User: How can a nanobody hold a helical surface where acidic side chains, which are costly to strip of water, lie among greasy and aromatic ones? The target is a DUF6538 domain-containing protein from Rhodobacterales.

Target sequence: MIRLEAVTGHTRLARRGPVYYHRAAVPQDIKDSYPKAEETFSLKTKDRAEALRLVRLAAVEVDRRSDEHRRKVGLERANILDDLTPDQIALTKAAYFRHLLDEDEDTRLGGFVELDDDGRVMGDLPEDPLPTFEEHGEVSEDWATFTRHQYARGKSDAFWRDEADEVLGWEGINLRLSPSSPSRPRLVRALQEAVLDASEAIRSRQMGIVIPTPKAPSAPSPEAPLLSGKVREWIAEKSRADWSEKAQDDHRQSNARKLVMP

Starting nanobody: EVQLQASGGGLVQPGGSLRLSCAASGISFIINRMSWYRQAPGKQREVVATIRITGITNYQDSVEGRFTISRDMAKNTVYLQMNSLKPEDTAVYFCNALIGIGLPENYWGQGTQVTVSS

Predicted structure:
């Protein structure tokens, strides 16, 4: 039996016979919930120089997996809040508003079905019914009318409860709220306000008025490690002082990769 | 997952009536819009009737006055009452639901055959 032996000077590198491996114990803070005791796998090379390059790439990916697991467990184990602060409600409302305007923009970029003078579809026949430009505006106005009716009456139904829970769970927010929290009516009203505000912006877009989609808010991490919070603050301060097109492009590309999820 | 279950089709003589039902499951609230479409062999699928979240209804000209769309919001079910049926109404009828705020998506039920023949 050939043992997996550590490579001196390289913590994550190991060797079984001529073949190099990545090997790392799972971090202690997630050990009890992680499905493996360690991340050990072949780098599929006998060449030391290649193994040194590959183990660095492997280490980055393993650390990403550990961080992702840590976030999921942290959310599952997070205390269910009894209340939300005004800032948490405002953050959630802003995120929902941006989401609604992003989806409106995506619809417009996807194009609209055009009709001829007889009301028939022009061009290629779609398999699914796509909206006309006018139908898109109609759907938005219908939701605004329905939401306004509920808002005026202080109504909150199962839809808003489920919507609130989904939005609170978004990556940039990561909160859990008690089903009986006295903050729930205020949160639901804030989400309804976001719908009504978005419908006004969409009405303006229907008239060709330029209404940009706001940037995603920077999410505070209420349980974030102190070091990572300080690093984020330093990066934000540096970006304001030395702001450049390249720095913006790198940041935008990173966010786009996160948004493209299976 | 959202699923639409359409039923109520069949064979009927001209002048007869049928009632189609479409039950939506996998959701807990009001759908933005529910519609009935039909597709005759070799023809384009066409909208027959719609009912919007506001309760407003719309009908294809050829069925107006003969067909009535309605809904039961407690059951998430839409109905199409088809009266004074004509051979031209022969088609597979599909229900459709438009669901979501912002970027709404279409969901389709399986078709139910309606045949109007002597």
């Amino acid at each position: 039996m050939i043992r997996l032996e550590a490579v001196t000077g390289h913590t994550r590198l190991a060797r079984r016979g001529p073949v190099y491996y990545h090997r790392a114990a799972v971090p202690q803070d997630i050990k009890d919930s992680y499905p493996k005791a360690e991340e050990t796998f072949s780098l599929k090379t006998k060449d030391r120089a290649e193994a040194l390059r590959l183990v660095r790439l492997a280490a980055v990916e393993v650390d990403r997996r550990s961080d992702e697991h840590r976030r999921k467990v942290g959310l599952e184990r997070a205390n269910i809040l009894d209340d939300l602060t005004p800032d948490q409600i405002a953050l959630t409302k802003a995120a929902y508003f941006r989401h609604l305007l992003d989806e409106d923009e995506d619809t417009r970029l996807g194009g609209f079905v055009e009709l001829d003078d007889d009301g028939r579809v022009m061009g290629d026949l779609p398999e699914d019914p796509l909206p006309t430009f006018e139908e898109h505006g109609e759907v938005s106005e219908d939701w605004a009318t329905f939401t306004r009716h509920q808002y005026a009456r202080g109504k909150s139904d199962a839809f808003w409860r489920d919507e609130a829970d989904e939005v609170l769970g978004w990556e940039g927010i990561n909160l859990r709220l008690s089903p009986s929290s006295p903050s729930r009516p205020r949160l639901v009203r804030a989400l309804q306000e976001a719908v009504l505000d978005a419908s006004e912006a969409i009405r303006s877009r229907q008239m060709g008025i330029v209404i940009p989609t706001p940037k995603a808010p920077s999410a505070p991490s209420p349980e974030a490690p102190l070091l990572s919070g300080k690093v984020r603050e330093w990066i934000a301060e540096k970006s304001r002082a030395d702001w450049s097109e390249k720095a913006q492009d790198d940041h935008r590309q990173s966010n786009a990769r996160k948004l493209v999820m299976p | 997952e959202v699923q639409l279950q359409a039923s109520g089709g069949g064979l009927v003589q001209p002048g007869g009536s049928l009632r189609l039902s479409c039950a939506a499951s996998g959701i807990s609230f009001i759908i933005n819009r529910m519609s009935w479409y039909r597709q005759a062999p070799g023809k384009q699928r066409e909208v027959v009737a719609t009912i919007r979240i506001t309760g407003i209804t719309n009908y294809q000209d050829s069925v107006e006055g003969r067909f009535t769309i309605s809904r039961d919001m407690a059951k998430n079910t839409v109905y199409l009452q088809m009266n004074s049926l004509k051979p031209e109404d022969t088609a597979v009828y599909f229900c459709n639901a438009l669901i979501g705020i912002g970027l709404p998506e279409n969901y389709w039920g399986q078709g139910t055959q309606v045949t109007v023949s002597s």

Reply: It has to cover the nonpolar groups while leaving the acids water or a polar partner. All structures and binding effects described here come from computational prediction, not laboratory measurement. Numbering runs sequentially along each chain, without an antibody scheme.

Initially, binder R52 in CDR2 forms salt bridges with target E138 and D142, while binder I30, I53 and I101 share the aromatic patch of target W143, F146 and F159. Each step edits the nanobody and is compared with the parent sequence, the best design so far.

User: Does combining N32V, T54H and N106F weaken the interaction?

Reply: Yes, the predicted interaction is far weaker. In the parent sequence, N32 in CDR1 grazes target V139 and W143, T54 in CDR2 rests on target D142 and T145, and N106 in CDR3 meets target P129. The variant has no reliable placement, so its contacts cannot explain the loss.

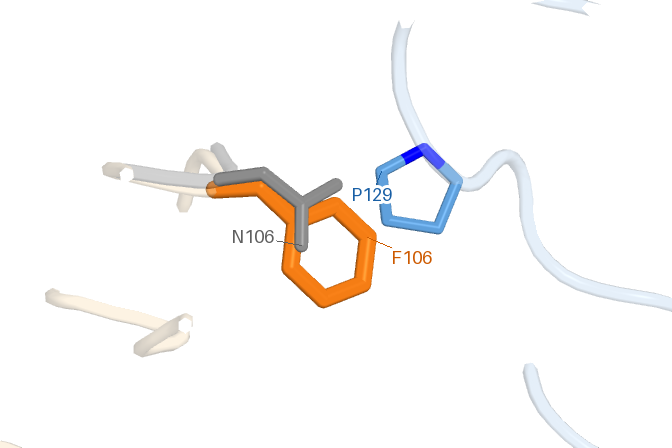
N106F beside target P129, with the variant overlaid on the parent pose, the old side chain gray, the new one orange and target residues blue. The close-ups each come from a single predicted structure, whose polar contacts are dashed; the description keeps to bonds found in a majority of the models.

User: Do S28Y, G100D and L103I reduce the binder's hold?

Reply: Yes, the modelled hold is greatly reduced, and the bound position becomes uncertain. Beforehand, binder S28 skims target A158 and D162, binder G100 has no steady partner, and binder L103 lies against target E103 and T107. Aspartate may be unwelcome near this acidic surface, but its effect is not isolated.

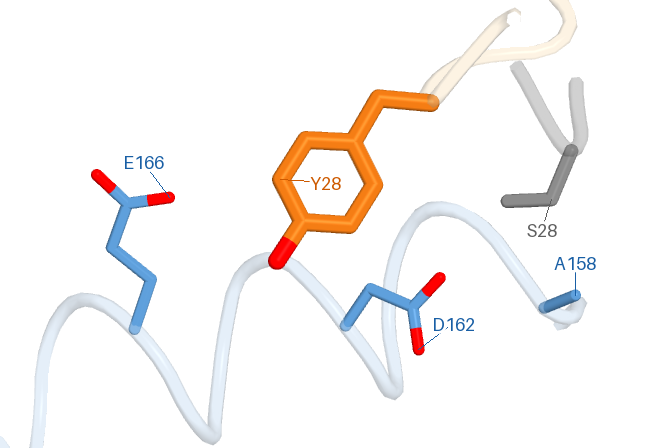
S28Y near target A158, D162 and E166, with the variant overlaid on the parent pose.

User: Is the interaction likely to be reinforced by T54K and G102K?

Reply: No, it is predicted to be severely undermined. The lysines replace a threonine against target D142 and T145 and a CDR3 glycine close to target L100 and E103. No dependable pose emerges, so adding positive charge near acids appears insufficient by itself.

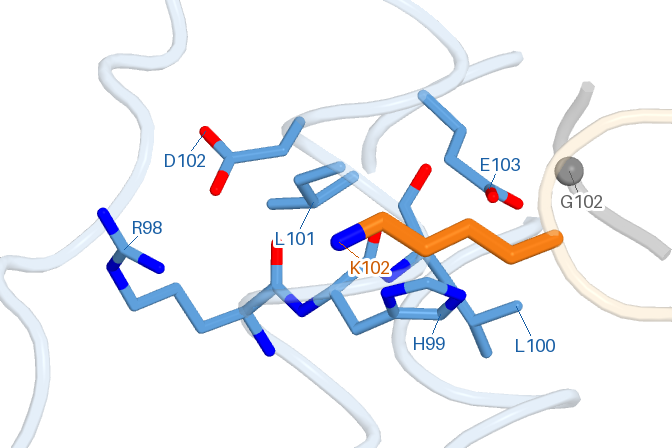
G102K near target H99, L100 and E103, with the variant overlaid on the parent pose.

User: Do T54I, G102A and P104L weaken or strengthen the grip?

Reply: They strengthen the predicted grip, and this variant becomes the parent sequence. Binder I54 keeps threonine's partners, target D142 and T145. Where glycine made only glancing contact, binder A102 settles against target L100, E103 and D104, with a backbone hydrogen bond to target T107. As the pose shifts, binder L104 and N32 close onto target V139. Fuller nonpolar contact plausibly helps, though the credit belongs to the edits as a set.

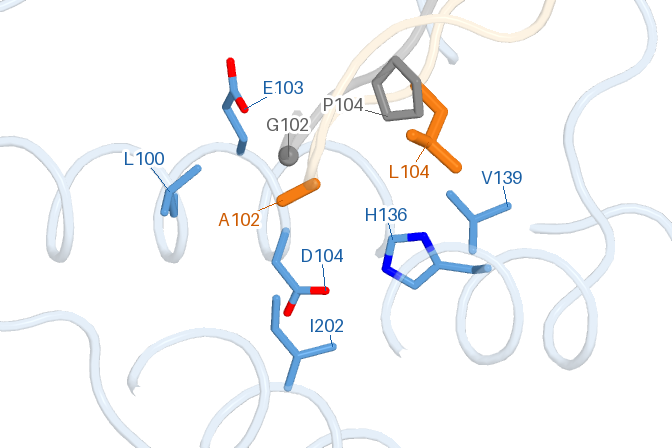
G102A and P104L with target L100, E103, D104 and V139.

User: Do I30P and N32S do anything to binding at all?

Reply: Yes, they strengthen computed binding, and both CDR1 edits are carried forward. Position 30 trades target F146 for W143 and F159, while position 32 exchanges contact with target V139 for a hydrogen bond to target W143. Binder F29 also reaches that tryptophan, and binder I54 gains target F146. Proline may suit the site because its ring sits well against aromatics and stiffens the loop.

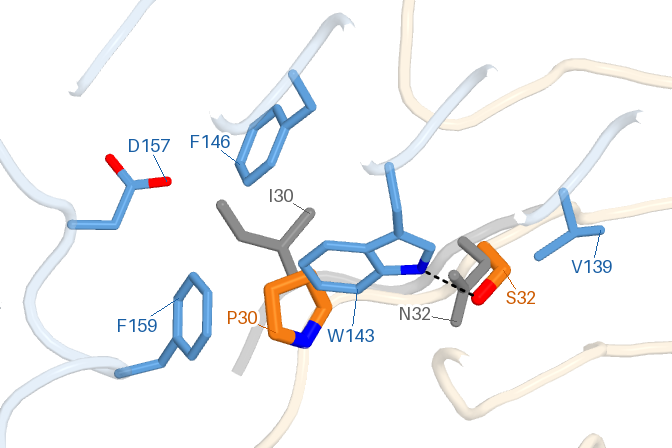
I30P and N32S with target V139, W143, F146 and F159.

User: Does S32R with L103N weaken the interaction?

Reply: No, the modelled interaction tightens, and both edits enter the parent sequence. Binder R32 lies along target W143 and hydrogen-bonds to the backbone of target V139, a reach that serine lacks. Binder N103 only brushes target E103, giving up leucine's closer fit.

Elsewhere, binder L98 gains target V139 and binder I101 gains target F159 and E163, while losses include the salt bridge from binder R33 to target E135. The new packing may outweigh what is surrendered.

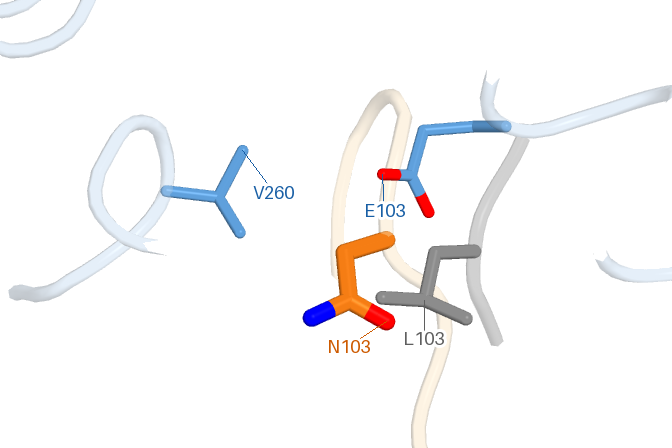
L103N with target E103 and V260, with the old binder overlaid on the new pose.

User: Do R32S and I54T reduce how well the binder holds on?

Reply: Yes, the predicted hold is reduced, so neither reversion is kept. Serine recovers its hydrogen bond to target W143 but loses the one to the V139 backbone, and threonine lets go of target F146. The contacts just gained by binder L98 and I101 disappear too, suggesting that position 32 influences how CDR3 sits.

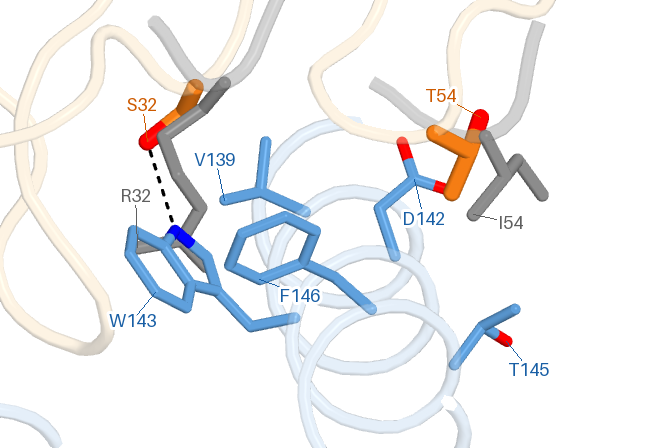
I54T and R32S with target V139, D142, W143 and F146.

User: Are S28D and I54L likely to reinforce the interaction?

Reply: No, they are expected to undermine it. Position 28 still skims target F159, and leucine keeps target D142, T145 and F146. However, binder R52 no longer presses against target D142, nor binder A102 against target H99. Either the added charge or leucine's different branching could cause that shift.

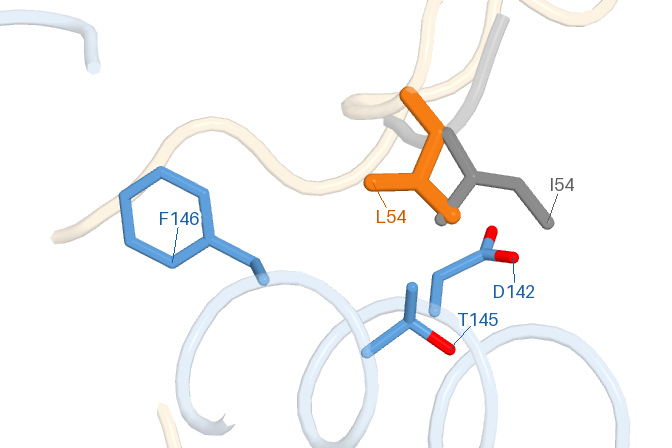
I54L with target D142, T145 and F146.

User: Do P30T, I54L and N103G weaken or strengthen the grip?

Reply: They weaken the computed grip sharply. Binder T30 retains target F159 but loses W143, binder L54 keeps the same neighbours, and binder G103 makes only faint contact. Binder A102 again leaves target H99. Losing proline's fit against the tryptophan may matter, and a regained salt bridge from binder R33 to target E135 does not compensate.

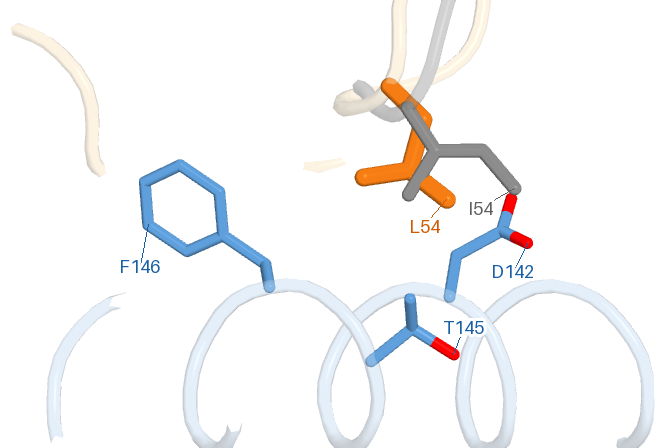
I54L beside target D142, T145 and F146.

User: Does R32D with N106L do anything to binding?

Reply: Yes, it greatly weakens predicted binding. Binder L106 stays on target P129. Binder D32 touches target V139 and hydrogen-bonds to target W143, but lacks arginine's bond to the backbone. Binder L98 and I101 lose contacts, even as binder R33 pairs with target E138 and D142. A carboxylate probably fits poorly here, since it cannot donate a hydrogen bond and faces an acidic helix.

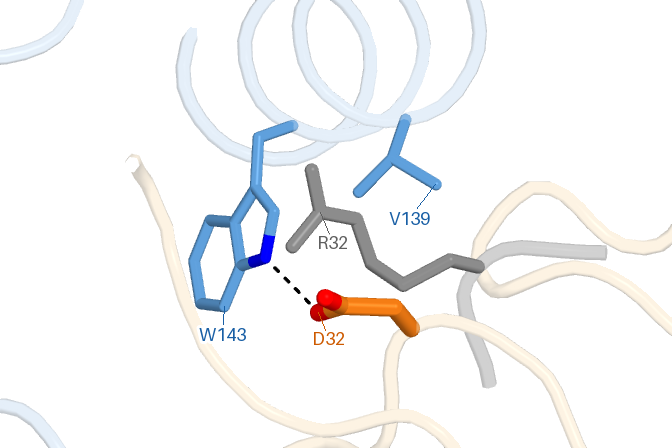
R32D with target V139 and W143.

User: Do F29Y, R52Q and N106P weaken the interaction?

Reply: Yes, the prediction is far weaker, with no trustworthy pose. In the parent sequence, F29 grazes target E163, R52 pairs with target E138 and D142, and N106 meets target P129. Neutral glutamine cannot form salt bridges, and proline could distort CDR3, but both explanations are inferences.

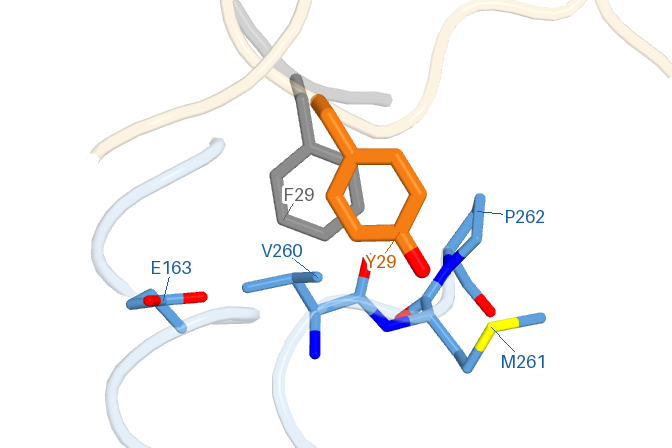
F29Y near target E163, V260, M261 and P262, with the variant overlaid on the parent pose.

User: Do I53V and I101G reduce the hold on the target?

Reply: Yes, the modelled hold falls steeply. Valine in CDR2 keeps target D142 and F146 but no longer reaches W143. Glycine in CDR3 removes the side chain that covered target W143, F159 and E163, and binder R32 loses its hydrogen bond as well. Both edits strip carbon from around the same tryptophan, a likely source of the loss.

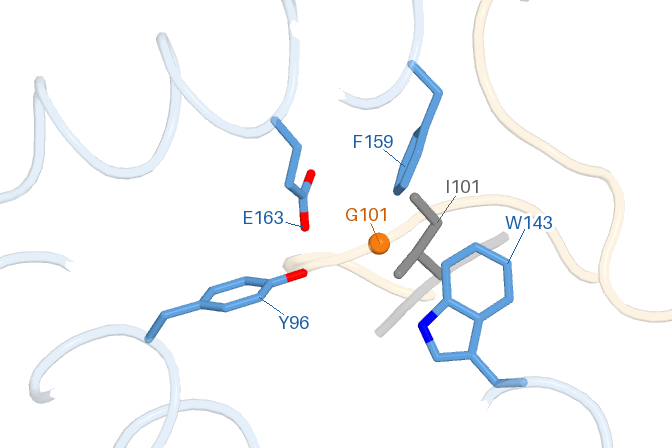
I101G with target Y96, W143, F159 and E163.

User: Is the interaction likely to be reinforced by S28D and A102F?

Reply: No, it is predicted to be undermined. Position 28 remains peripheral. Alanine at 102 sits against target H99 and E103, whereas phenylalanine reaches target L100, S140, W143 and I202. Binder R52, L98 and I101 each lose some packing, so the ring may win its place at the expense of the surrounding fit.

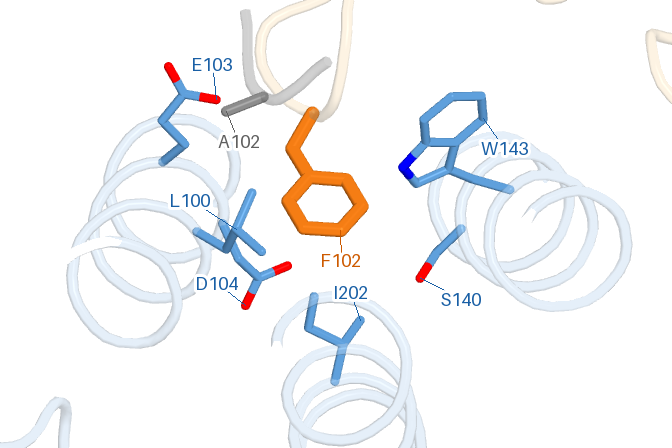
A102F with target L100, S140, W143 and I202, with the old binder overlaid on the new pose.

User: Do P30I, R32N and N106Y loosen or tighten the grip?

Reply: They loosen the computed grip considerably. Binder I30 keeps target W143 and F159, and binder Y106 adds a hydrogen bond to target E135. Binder N32 touches target V139 but lacks arginine's backbone bond and tryptophan contact. Binder L98 and I101 lose packing, as in the other steps that replace R32, which suggests that arginine supports them.

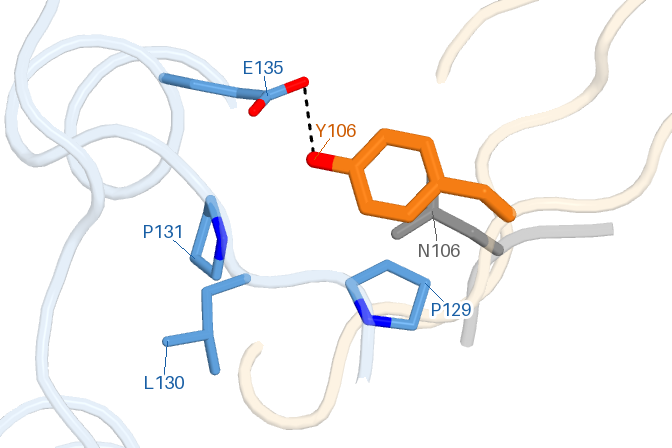
N106Y with target P129, L130, P131 and E135.

User: Do F29Y, L98K and I101L affect binding at all?

Reply: Yes, predicted binding is much weaker, and the nanobody adopts a different pose. Binder Y29 lands on target F146 and F159. Position 98 leaves target V139 for a salt bridge with target D128, and position 101 keeps target W143 but swaps F159 and E163 for V195. With so much rearranged, no single edit can be blamed.

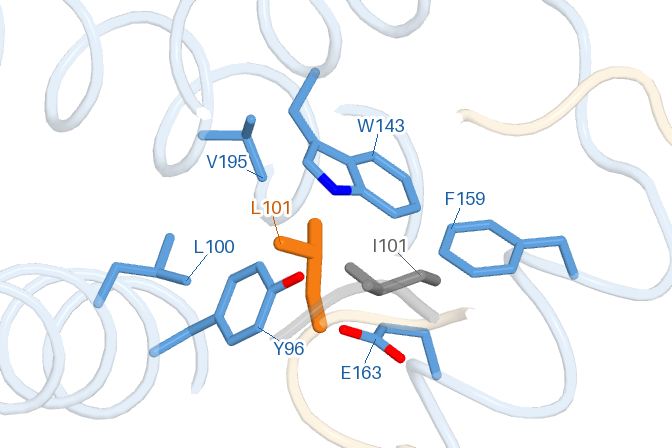
I101L with target W143, F159, E163 and V195.

User: Does F29Y with P30G weaken the interaction?

Reply: Yes, the modelled interaction weakens greatly. Tyrosine gains target F159, but glycine scarcely reaches that ring and loses target W143 altogether. The hydrogen bond from binder R32 to target V139 also goes. A more flexible CDR1 without proline's ring could account for this.

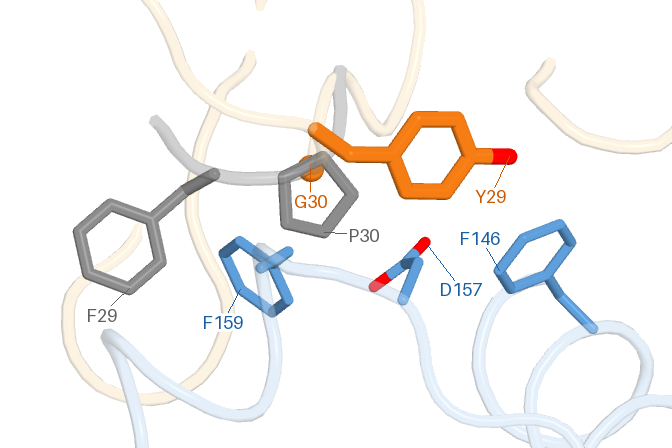
F29Y and P30G with target F146, D157 and F159, with the old binder overlaid on the new pose.

User: Do R52Q and N103L reduce the binder's hold?

Reply: Yes, the predicted hold is far poorer, and the parent sequence stands. Binder Q52 only brushes target E138 and D142, without arginine's salt bridges, while binder L103 finds no steady partner in place of asparagine's faint contact. Lost charge pairing is the likelier cause, although the edits are not separated.

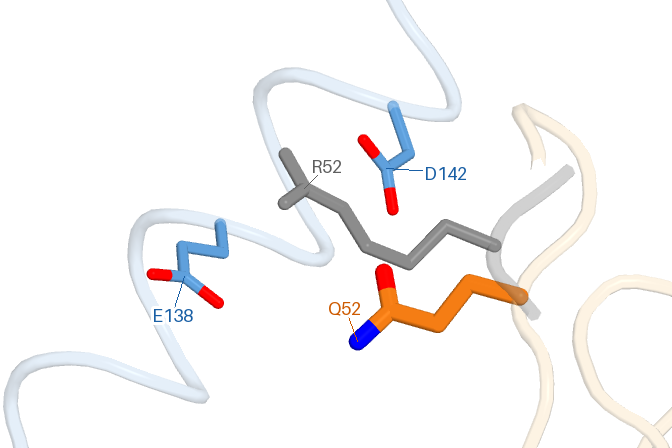
R52Q with target E138 and D142.

User: Which design is best overall, and what does this target want?

Reply: The best comes from the step adding S32R and L103N. Relative to the start it carries I30P, N32R, T54I, G102A, L103N and P104L, and it is predicted to bind far better, with a confidently modelled interface.

Its sequence: EVQLQASGGGLVQPGGSLRLSCAASGISFPIRRMSWYRQAPGKQREVVATIRIIGITNYQDSVEGRFTISRDMAKNTVYLQMNSLKPEDTAVYFCNALIGIANLENYWGQGTQVTVSS

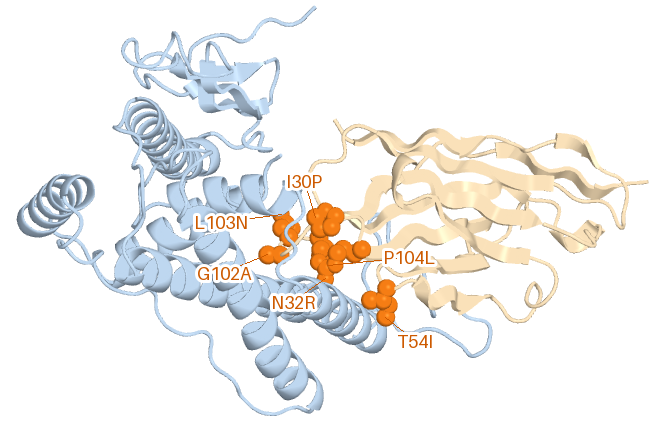
The whole final complex, with the target pale blue, the binder pale orange and side chains that differ from the start as orange spheres.

The predictions favor nonpolar cover over target W143, F146 and F159, supplied by proline at binder position 30 and isoleucines at 53, 54 and 101. They also favor precisely placed arginines: binder R52 pairing with target E138 and D142, and binder R32 spanning target W143 and the V139 backbone. Around this core, they favor leucine at 98 against target V139 and a small alanine at 102 against target H99 and E103. At the rim, binder N106 meets target P129, framework Q44 touches target L125, and framework E46 forms a salt bridge with target R120.

The predictions disfavor designs that cut binder positions 30 or 101 down to glycine, replace either arginine, put bulky residues at 102, or introduce aspartate at 28, 32 or 100. Because every step combines edits, these preferences remain inferences. Extra salt bridges or aromatic contacts do not rescue predicted binding in the variants that disturb this core.